Q: What are the two sequences?

A: The target is the regulatory protein GemA from Desulfobulbaceae: MPSKADLAKIHIAKKELGLTDEEYRGILSARFGKTTAAKLTPGQSFQLINYFKAQGWKPKYQQKLPGVYSRPNDAQEGKIIALWIELHKAGVIRDRSDRALQSFVRRMTKKKKDHLRWCTTFEKHTIIEALKDWGEREGVNVD

The starting design is a 71-residue minibinder: QFFSEEQLEDLEEFLFELEGYGKNVDEAFDAIYDYRNAKDKRAGARALYKQFKKDFGEDFEDIMEYFFGNQ

The predicted pose of the binder on its target:
Amino acid sequence: MPSKADLAKIHIAKKELGLTDEEYRGILSARFGKTTAAKLTPGQSFQLINYFKAQGWKPKYQQKLPGVYSRPNDAQEGKIIALWIELHKAGVIRDRSDRALQSFVRRMTKKKKDHLRWCTTFEKHTIIEALKDWGEREGVNVD
Amino acid sequence: QFFSEEQLEDLEEFLFELEGYGKNVDEAFDAIYDYRNAKDKRAGARALYKQFKKDFGEDFEDIMEYFFGNQ
């Protein structure tokens, strides 16, 4: 199977190249004898990505900081992520992106920390209380 | 349980890669969060599938096969 990163590239490249599903399926079948990207070998996924680059696909990837949404390091990080998501679902936070969360962290730590993962226990506690207070001001139950 | 924690973490890694290319993945992440916290895991799984079908359209089947397909 392709890597998760290669699967993402294939999905994005199909859209950015403007391929219809029929054209995309035709490429998989004609070049690799496969019906889906999940059935490609890692070598075939590499070849497909190179083919897309040869057709003019220009990947525009921005490196993200380590993902706080997928692997919280501790219970405090998990609580912060949960509060952030709940406030976004309630419409209090309009931009739930990782960039917006880290901007909030920078503000709460007076620009001393650029990422939640680097915060101390005390800084994370302060962030938790600030998010709870924000929810209370907006009438959101963030238990 | 319809999804293992490993499957959900793998799916989240894929969503982070897509976000790096500028795709809006917020609703997909919310669906995973809602599934983890759902009292009714069957309903949570149906909601996750519905959200991913909305977000991925014609690519939905390939993505679901990759993460949740046959062993």

Q: Where does the binder sit?

A: Its helices 1 and 4 meet the target's N-terminal region, including K4, L7, A8, H11 and I12. Helix 1 also reaches the target's W57 to Q62 loop, helix 4 approaches target R25 and T36 to A38, and helix 2 touches target I85, K89 and R96. Every structure and binding effect here comes from computation, not experiment. Each step makes swaps in the template, the best binder so far.

Q: What's the verdict on E65L with Y66H?

A: Very unfavourable, with much weaker predicted binding. In helix 4, L65 gives up glutamate's hydrogen bond to target T36, though it adds contact with target K39. H66 keeps the hydrogen bond to the target's P2 backbone but no longer lies against its K4. Either loss could matter.

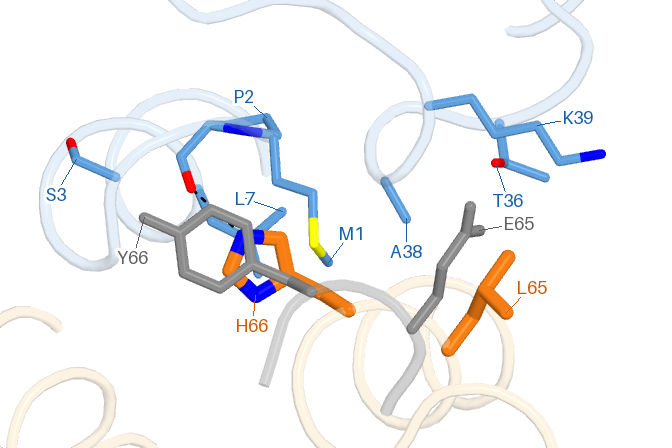
Y66H and E65L near target P2, L7, T36 and K39, with old side chains gray, new ones orange and target residues blue. These views use one predicted model apiece and draw its polar contacts as dashes; a bond that most other predictions lack is treated as absent in the text.

Q: Would K23Y with I63T tighten or loosen the grip?

A: Loosen it greatly, the prediction says, and no reliable pose emerges. Loop residue K23 sits near target K15, a like charge, while I63 in helix 4 only grazes target H11. Those contacts don't explain the drop, though threonine might support the binder's own fold less well.

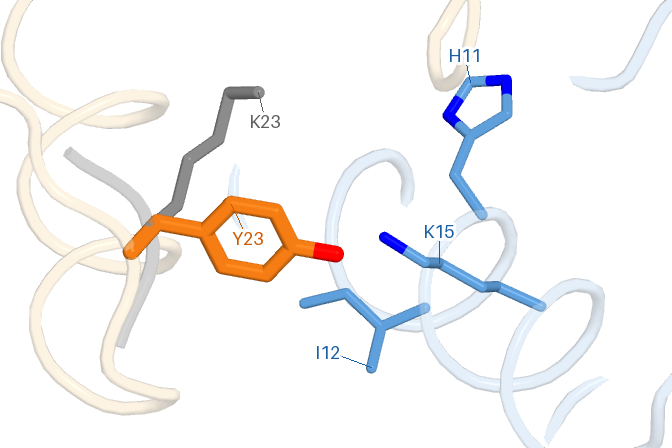
K23Y beside target H11, I12 and K15.

Q: Characterise the effect of F14D with Y66W.

A: Predicted binding suffers badly, and the binder's placement is uncertain. In the template, F14 of helix 1 covers target L7 and A8, a nonpolar patch ill suited to aspartate. Tryptophan may also be too bulky for Y66's niche among target M1, P2, K4, L7 and A38.

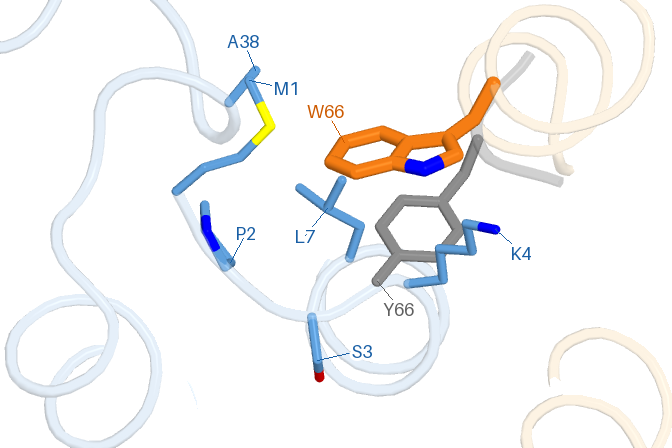
Y66W among target M1, P2, K4, L7 and A38.

Q: So if I introduce E19P and D34R, does predicted binding go down?

A: Yes, steeply, leaving no trustworthy pose. E19 rests against target K64, and proline there could distort helix 1. In helix 2, arginine replaces D34's salt bridge partner for target K89 with a like charge.

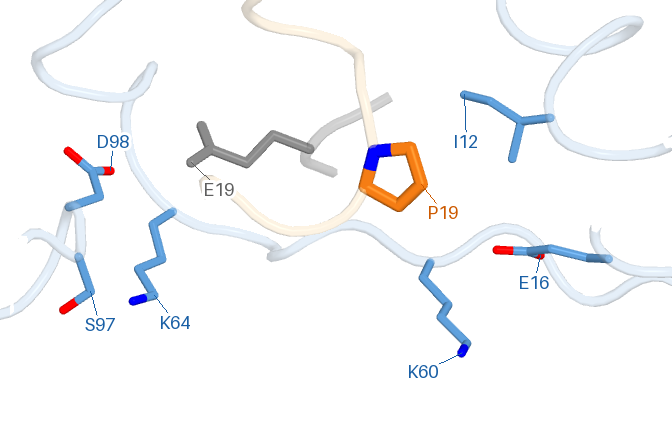
E19P with target K60, K64, S97 and D98.

Q: Is E17Q with F29M harmful or helpful?

A: Very harmful in the model, which cannot place this binder with confidence. E17 in helix 1 touches target A5 and hydrogen bonds to target Y61, while F29 in helix 2 just brushes target R96. Glutamine can still hydrogen bond, so the contacts offer no clear explanation.

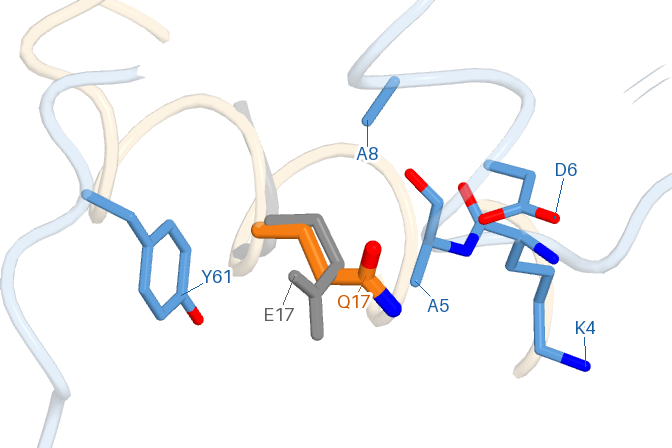
E17Q laid onto the template's pose, near target K4, A5, A8 and Y61.

Q: Does E17I with D26E hurt binding?

A: No, predicted binding is essentially unchanged, and the template stays. I17 trades the hydrogen bond to target Y61 for packing across target K4, A5 and A8. In helix 2, E26 loses a backbone hydrogen bond to target R96 and lies against R96 and S97, near the target's acidic D95. Binder E58 and D62 gain hydrogen bonds to target R25 and A37, so gains may offset losses.

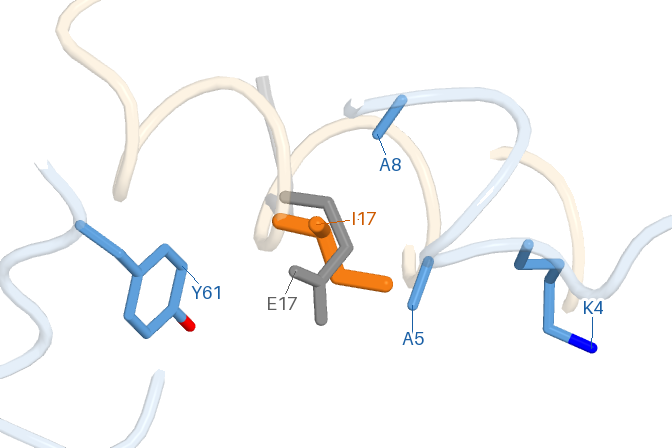
E17I beside target K4, A5, A8 and Y61.

Q: What's the verdict on Y33F with Y66F?

A: Unfavourable, with weaker predicted binding. Both swaps remove a hydroxyl. F33 in helix 2 keeps target I85 and adds A82, but F66 loses the hydrogen bond to the target's P2 backbone and the contact with its K4. Binder D30 also stops packing against target R96. Position 66 is a plausible cause, though it isn't changed alone.

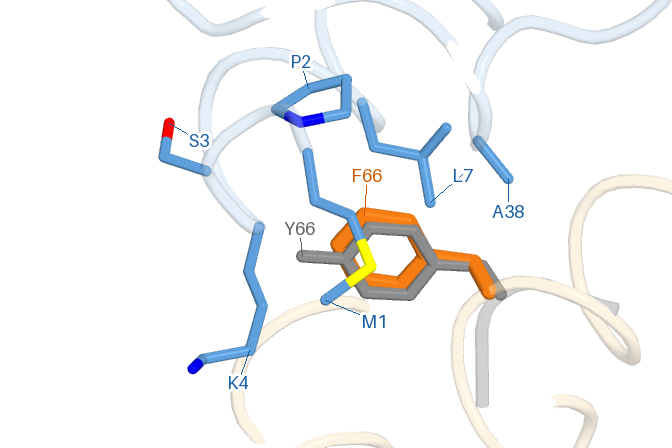
Y66F near target M1, P2, K4, L7 and A38.

Q: Would D10S with E58D tighten or loosen the grip?

A: It is predicted to loosen it sharply, with no dependable pose. Serine cannot keep the salt bridge from D10 in helix 1 to target K4, which may be the cost. Loop residue 58, near target D21 in the template, stays acidic and merely shortens.

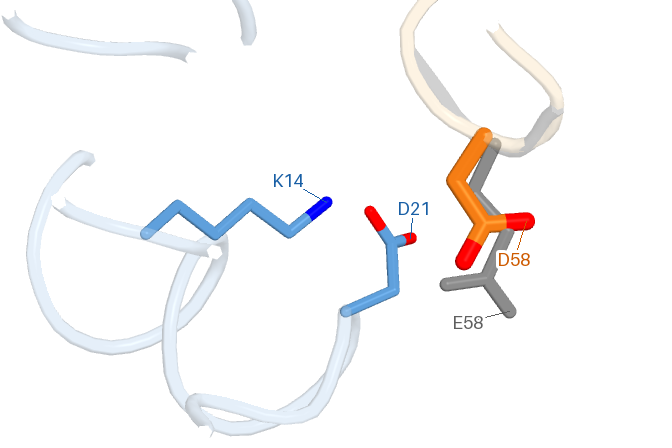
E58D laid onto the template's pose, near target K14 and D21.

Q: Characterise the effect of E13D with L18I.

A: Neutral: predicted binding is about the same, so neither is kept. In helix 1, D13 retains the salt bridge to target K4 but loses the one to target R71, which therefore looks dispensable. I18 covers target A8, H11 and I12 just as leucine does.

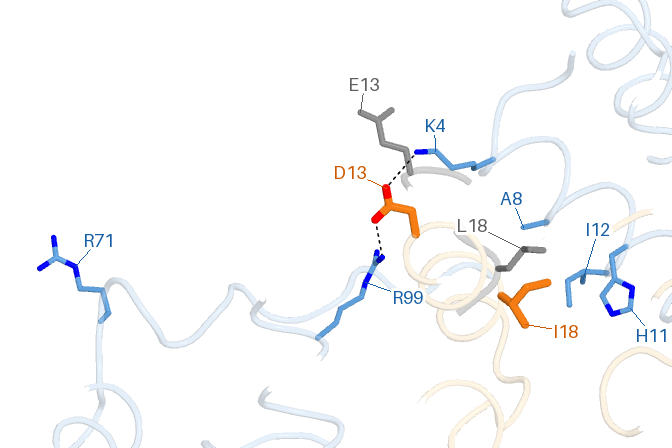
L18I and E13D with target K4, A8, H11, I12 and R71.

Q: So if I introduce E17F and E19W, does predicted binding go down?

A: Yes, it drops. F17 meets target K4 and A5 without bonding to Y61, and W19 leaves target K64 to skim Q62. The pose shifts: binder E65 gains a salt bridge to target K39, but binder Y21 loses target P59 and binder D30 loses target R96. The large rings may unseat helix 1.

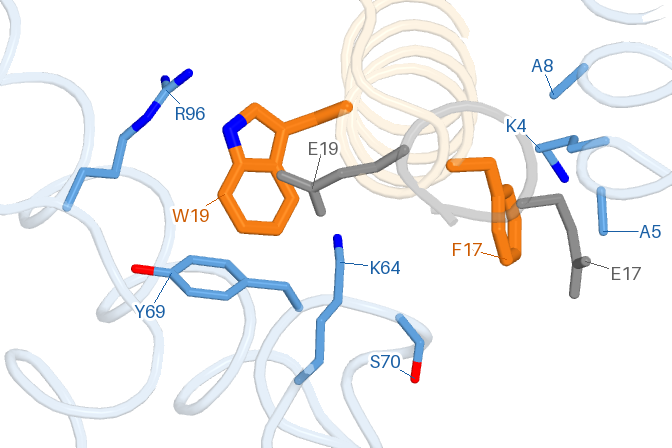
E17F and E19W with target K4, A5, A8 and K64.

Q: Is L18F with E58N harmful or helpful?

A: Very harmful, by prediction. F18 keeps target A8 and I12 but loses H11, while N58 removes the like charge beside target D21. The binder shifts, gaining contacts with target R99 and R106 but breaking the links from its E17 to target Y61 and its D30 to target R96. A ring may fit position 18 less well than an aliphatic chain.

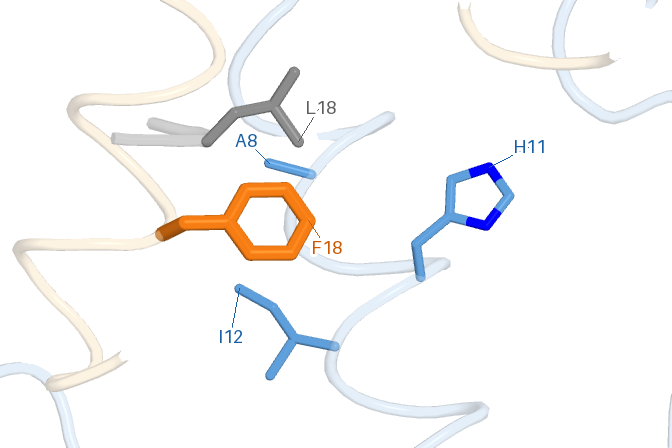
L18F against target A8, H11 and I12.

Q: Does E12P with D30L hurt binding?

A: Yes, predicted binding falls heavily, and no pose is convincing. E12 touches target S70 from within helix 1, where proline would disrupt backbone hydrogen bonding. Leucine cannot reproduce D30's salt bridge to target R96.

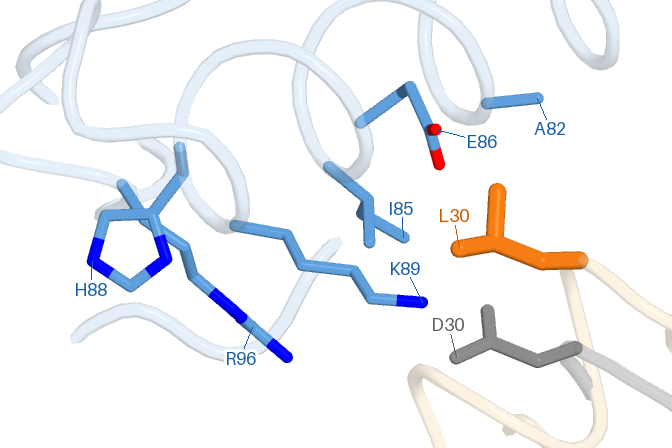
D30L near target I85, K89 and R96.

Q: What's the verdict on E19P with E65D?

A: Very unfavourable for predicted binding, with the pose unresolved. Aspartate may be too short for E65's hydrogen bond to target T36. Proline again replaces the glutamate facing target K64, and a second collapse with a different partner suggests that helix 1 tolerates it poorly.

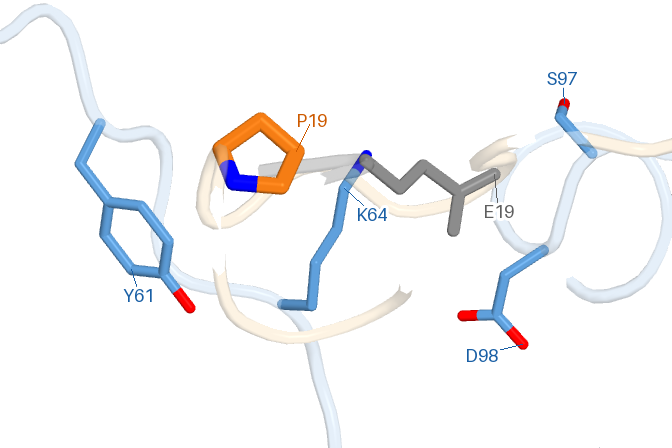
E19P laid onto the template's pose, near target Y61, K64, S97 and D98.

Q: Would G20L with D59P tighten or loosen the grip?

A: Loosen it severely in the model, with no reliable placement. G20 in helix 1 makes a backbone-to-backbone hydrogen bond with target Q62, a close approach that leucine could crowd. In helix 4, proline cannot supply D59's hydrogen bond to target H11 or its salt bridge to K14.

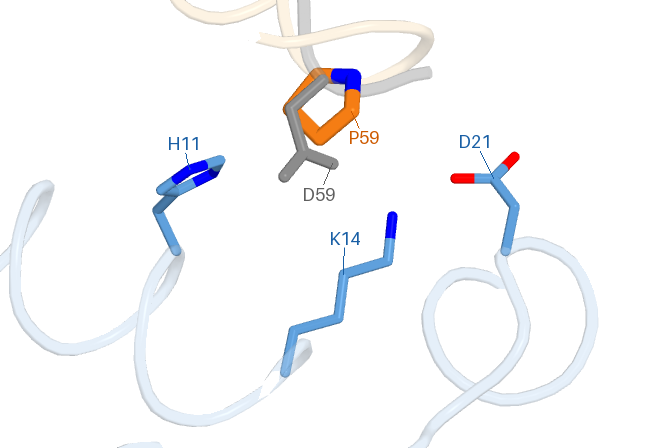
D59P laid onto the template's pose, near target H11, K14 and D21.

Q: Characterise the effect of L18V with G20K.

A: Predicted binding suffers greatly, and the pose is again uncertain. Valine trims the side chain facing target A8, H11 and I12, while lysine adds bulk and charge beside target Q62. Replacing G20 is the common thread with the previous step, so suspicion falls there.

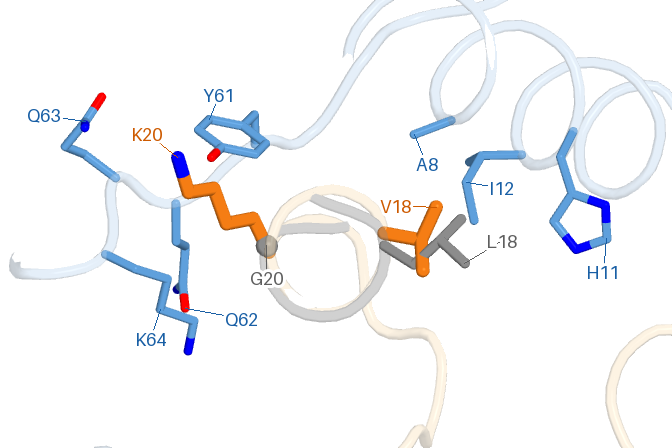
L18V and G20K laid onto the template's pose, near target A8, H11, I12 and Q62.

Q: So if I introduce F16M and D59R, does predicted binding go down?

A: Yes, drastically, without a credible pose. Methionine replaces the helix 1 ring that rests on target G67. Arginine at 59 would put a long, positive side chain by target H11 and K14, probably turning attraction into repulsion.

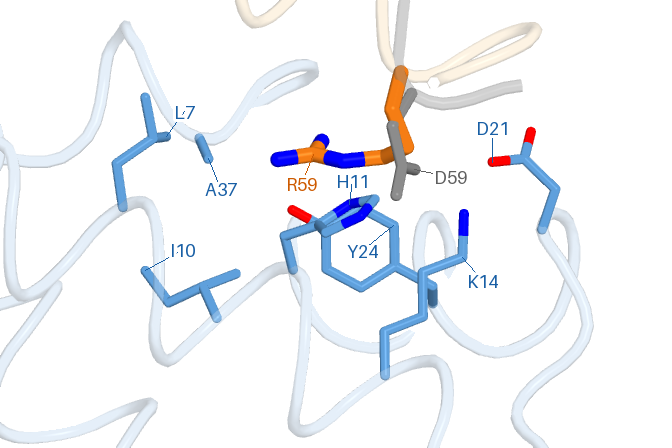
D59R laid onto the template's pose, near target H11, K14, D21 and Y24.

Q: Is K23E with E58D harmful or helpful?

A: Helpful: predicted binding improves, and this becomes the template. E23 turns a like-charge encounter with target K15 into a salt bridge and also lies against target I12. D58 remains near target D21 and adds a backbone hydrogen bond to target R25, while binder D30 stops packing against target R96. The charge reversal is an attractive explanation, but neither swap is isolated. Evidently E58D can be tolerated, which points to D10S in their earlier pairing.

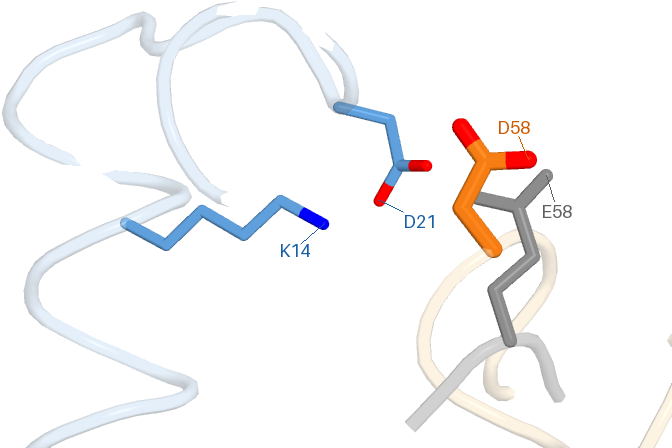
E58D beside target K14 and D21.

Q: Does L18V with D59S hurt binding?

A: No, it is predicted to help, and both join the template. V18 keeps target A8 and H11 but releases I12. S59 hydrogen bonds to target H11 and K14, giving up the salt bridge but also the like charge near target D21. Binder E23 now hydrogen bonds to target H11, and binder D62 to target Y24. Smaller side chains may let these neighbours settle in. Valine's acceptance here also strengthens the case against G20K.

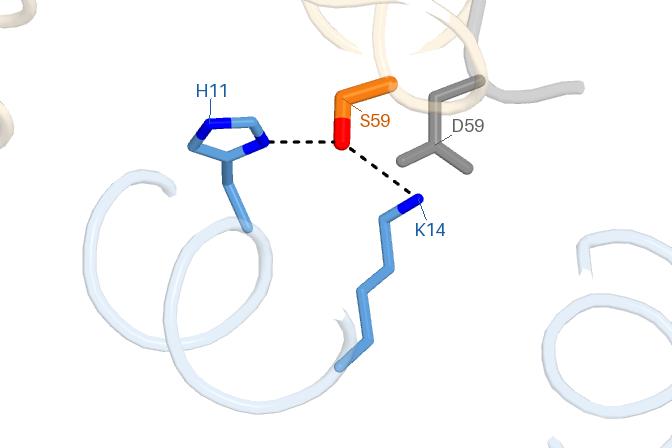
D59S beside target H11 and K14.

Q: What's the verdict on E17D with G20N?

A: Unfavourable, with weaker predicted binding, so neither is kept. D17 still touches target A5, and N20 preserves the backbone hydrogen bond to target Q62. The pose shifts, and binder Y66 gains a hydrogen bond to the target's K4 backbone. These contacts don't explain the decline, although it fits a preference for glycine at 20.

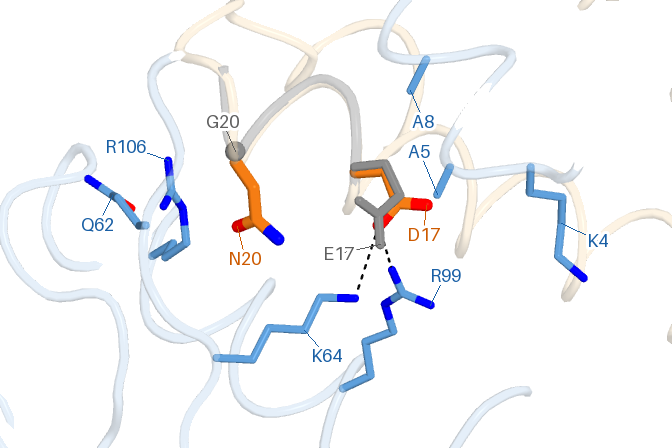
E17D and G20N with the old binder laid onto the new pose, near target K4, A5, Q62 and K64.

Q: Which design comes out best overall?

A: The one carrying L18V, K23E, E58D and D59S. Its modelled interface is confident, and its predicted binding is far better than the starting design's: QFFSEEQLEDLEEFLFEVEGYGENVDEAFDAIYDYRNAKDKRAGARALYKQFKKDFGDSFEDIMEYFFGNQ

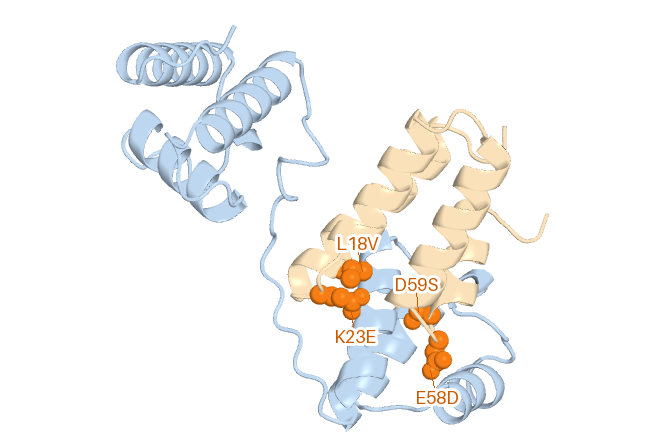
The final complex, with the target pale blue, the binder pale orange and side chains that differ from the start as orange spheres.

Q: So what does this target want from a binder?

A: The predictions favour nonpolar cover for its first helix: F14 and F67 against target L7, F56 against target H11, and a modest aliphatic residue at 18 over target A8 and H11. Binder Y21 spans target K9, I12 and the W57 to Y61 stretch, though no swap tests it. Tyrosine looks best at 66, where it both packs around target K4 and bonds to the P2 backbone.

Around that core, they favour acids facing the target's positive charges: 10 and 13 for K4, 23 for K15, 62 for R25 and 65 for K39. Position 59 suits a small hydrogen-bonding residue beside target H11 and K14, and position 20 suits glycine against target Q62.

They argue against proline in the interface helices, large rings at 17 to 19, a charge at 14, and positive side chains facing target lysines. Since every swap comes paired, these preferences remain inferences.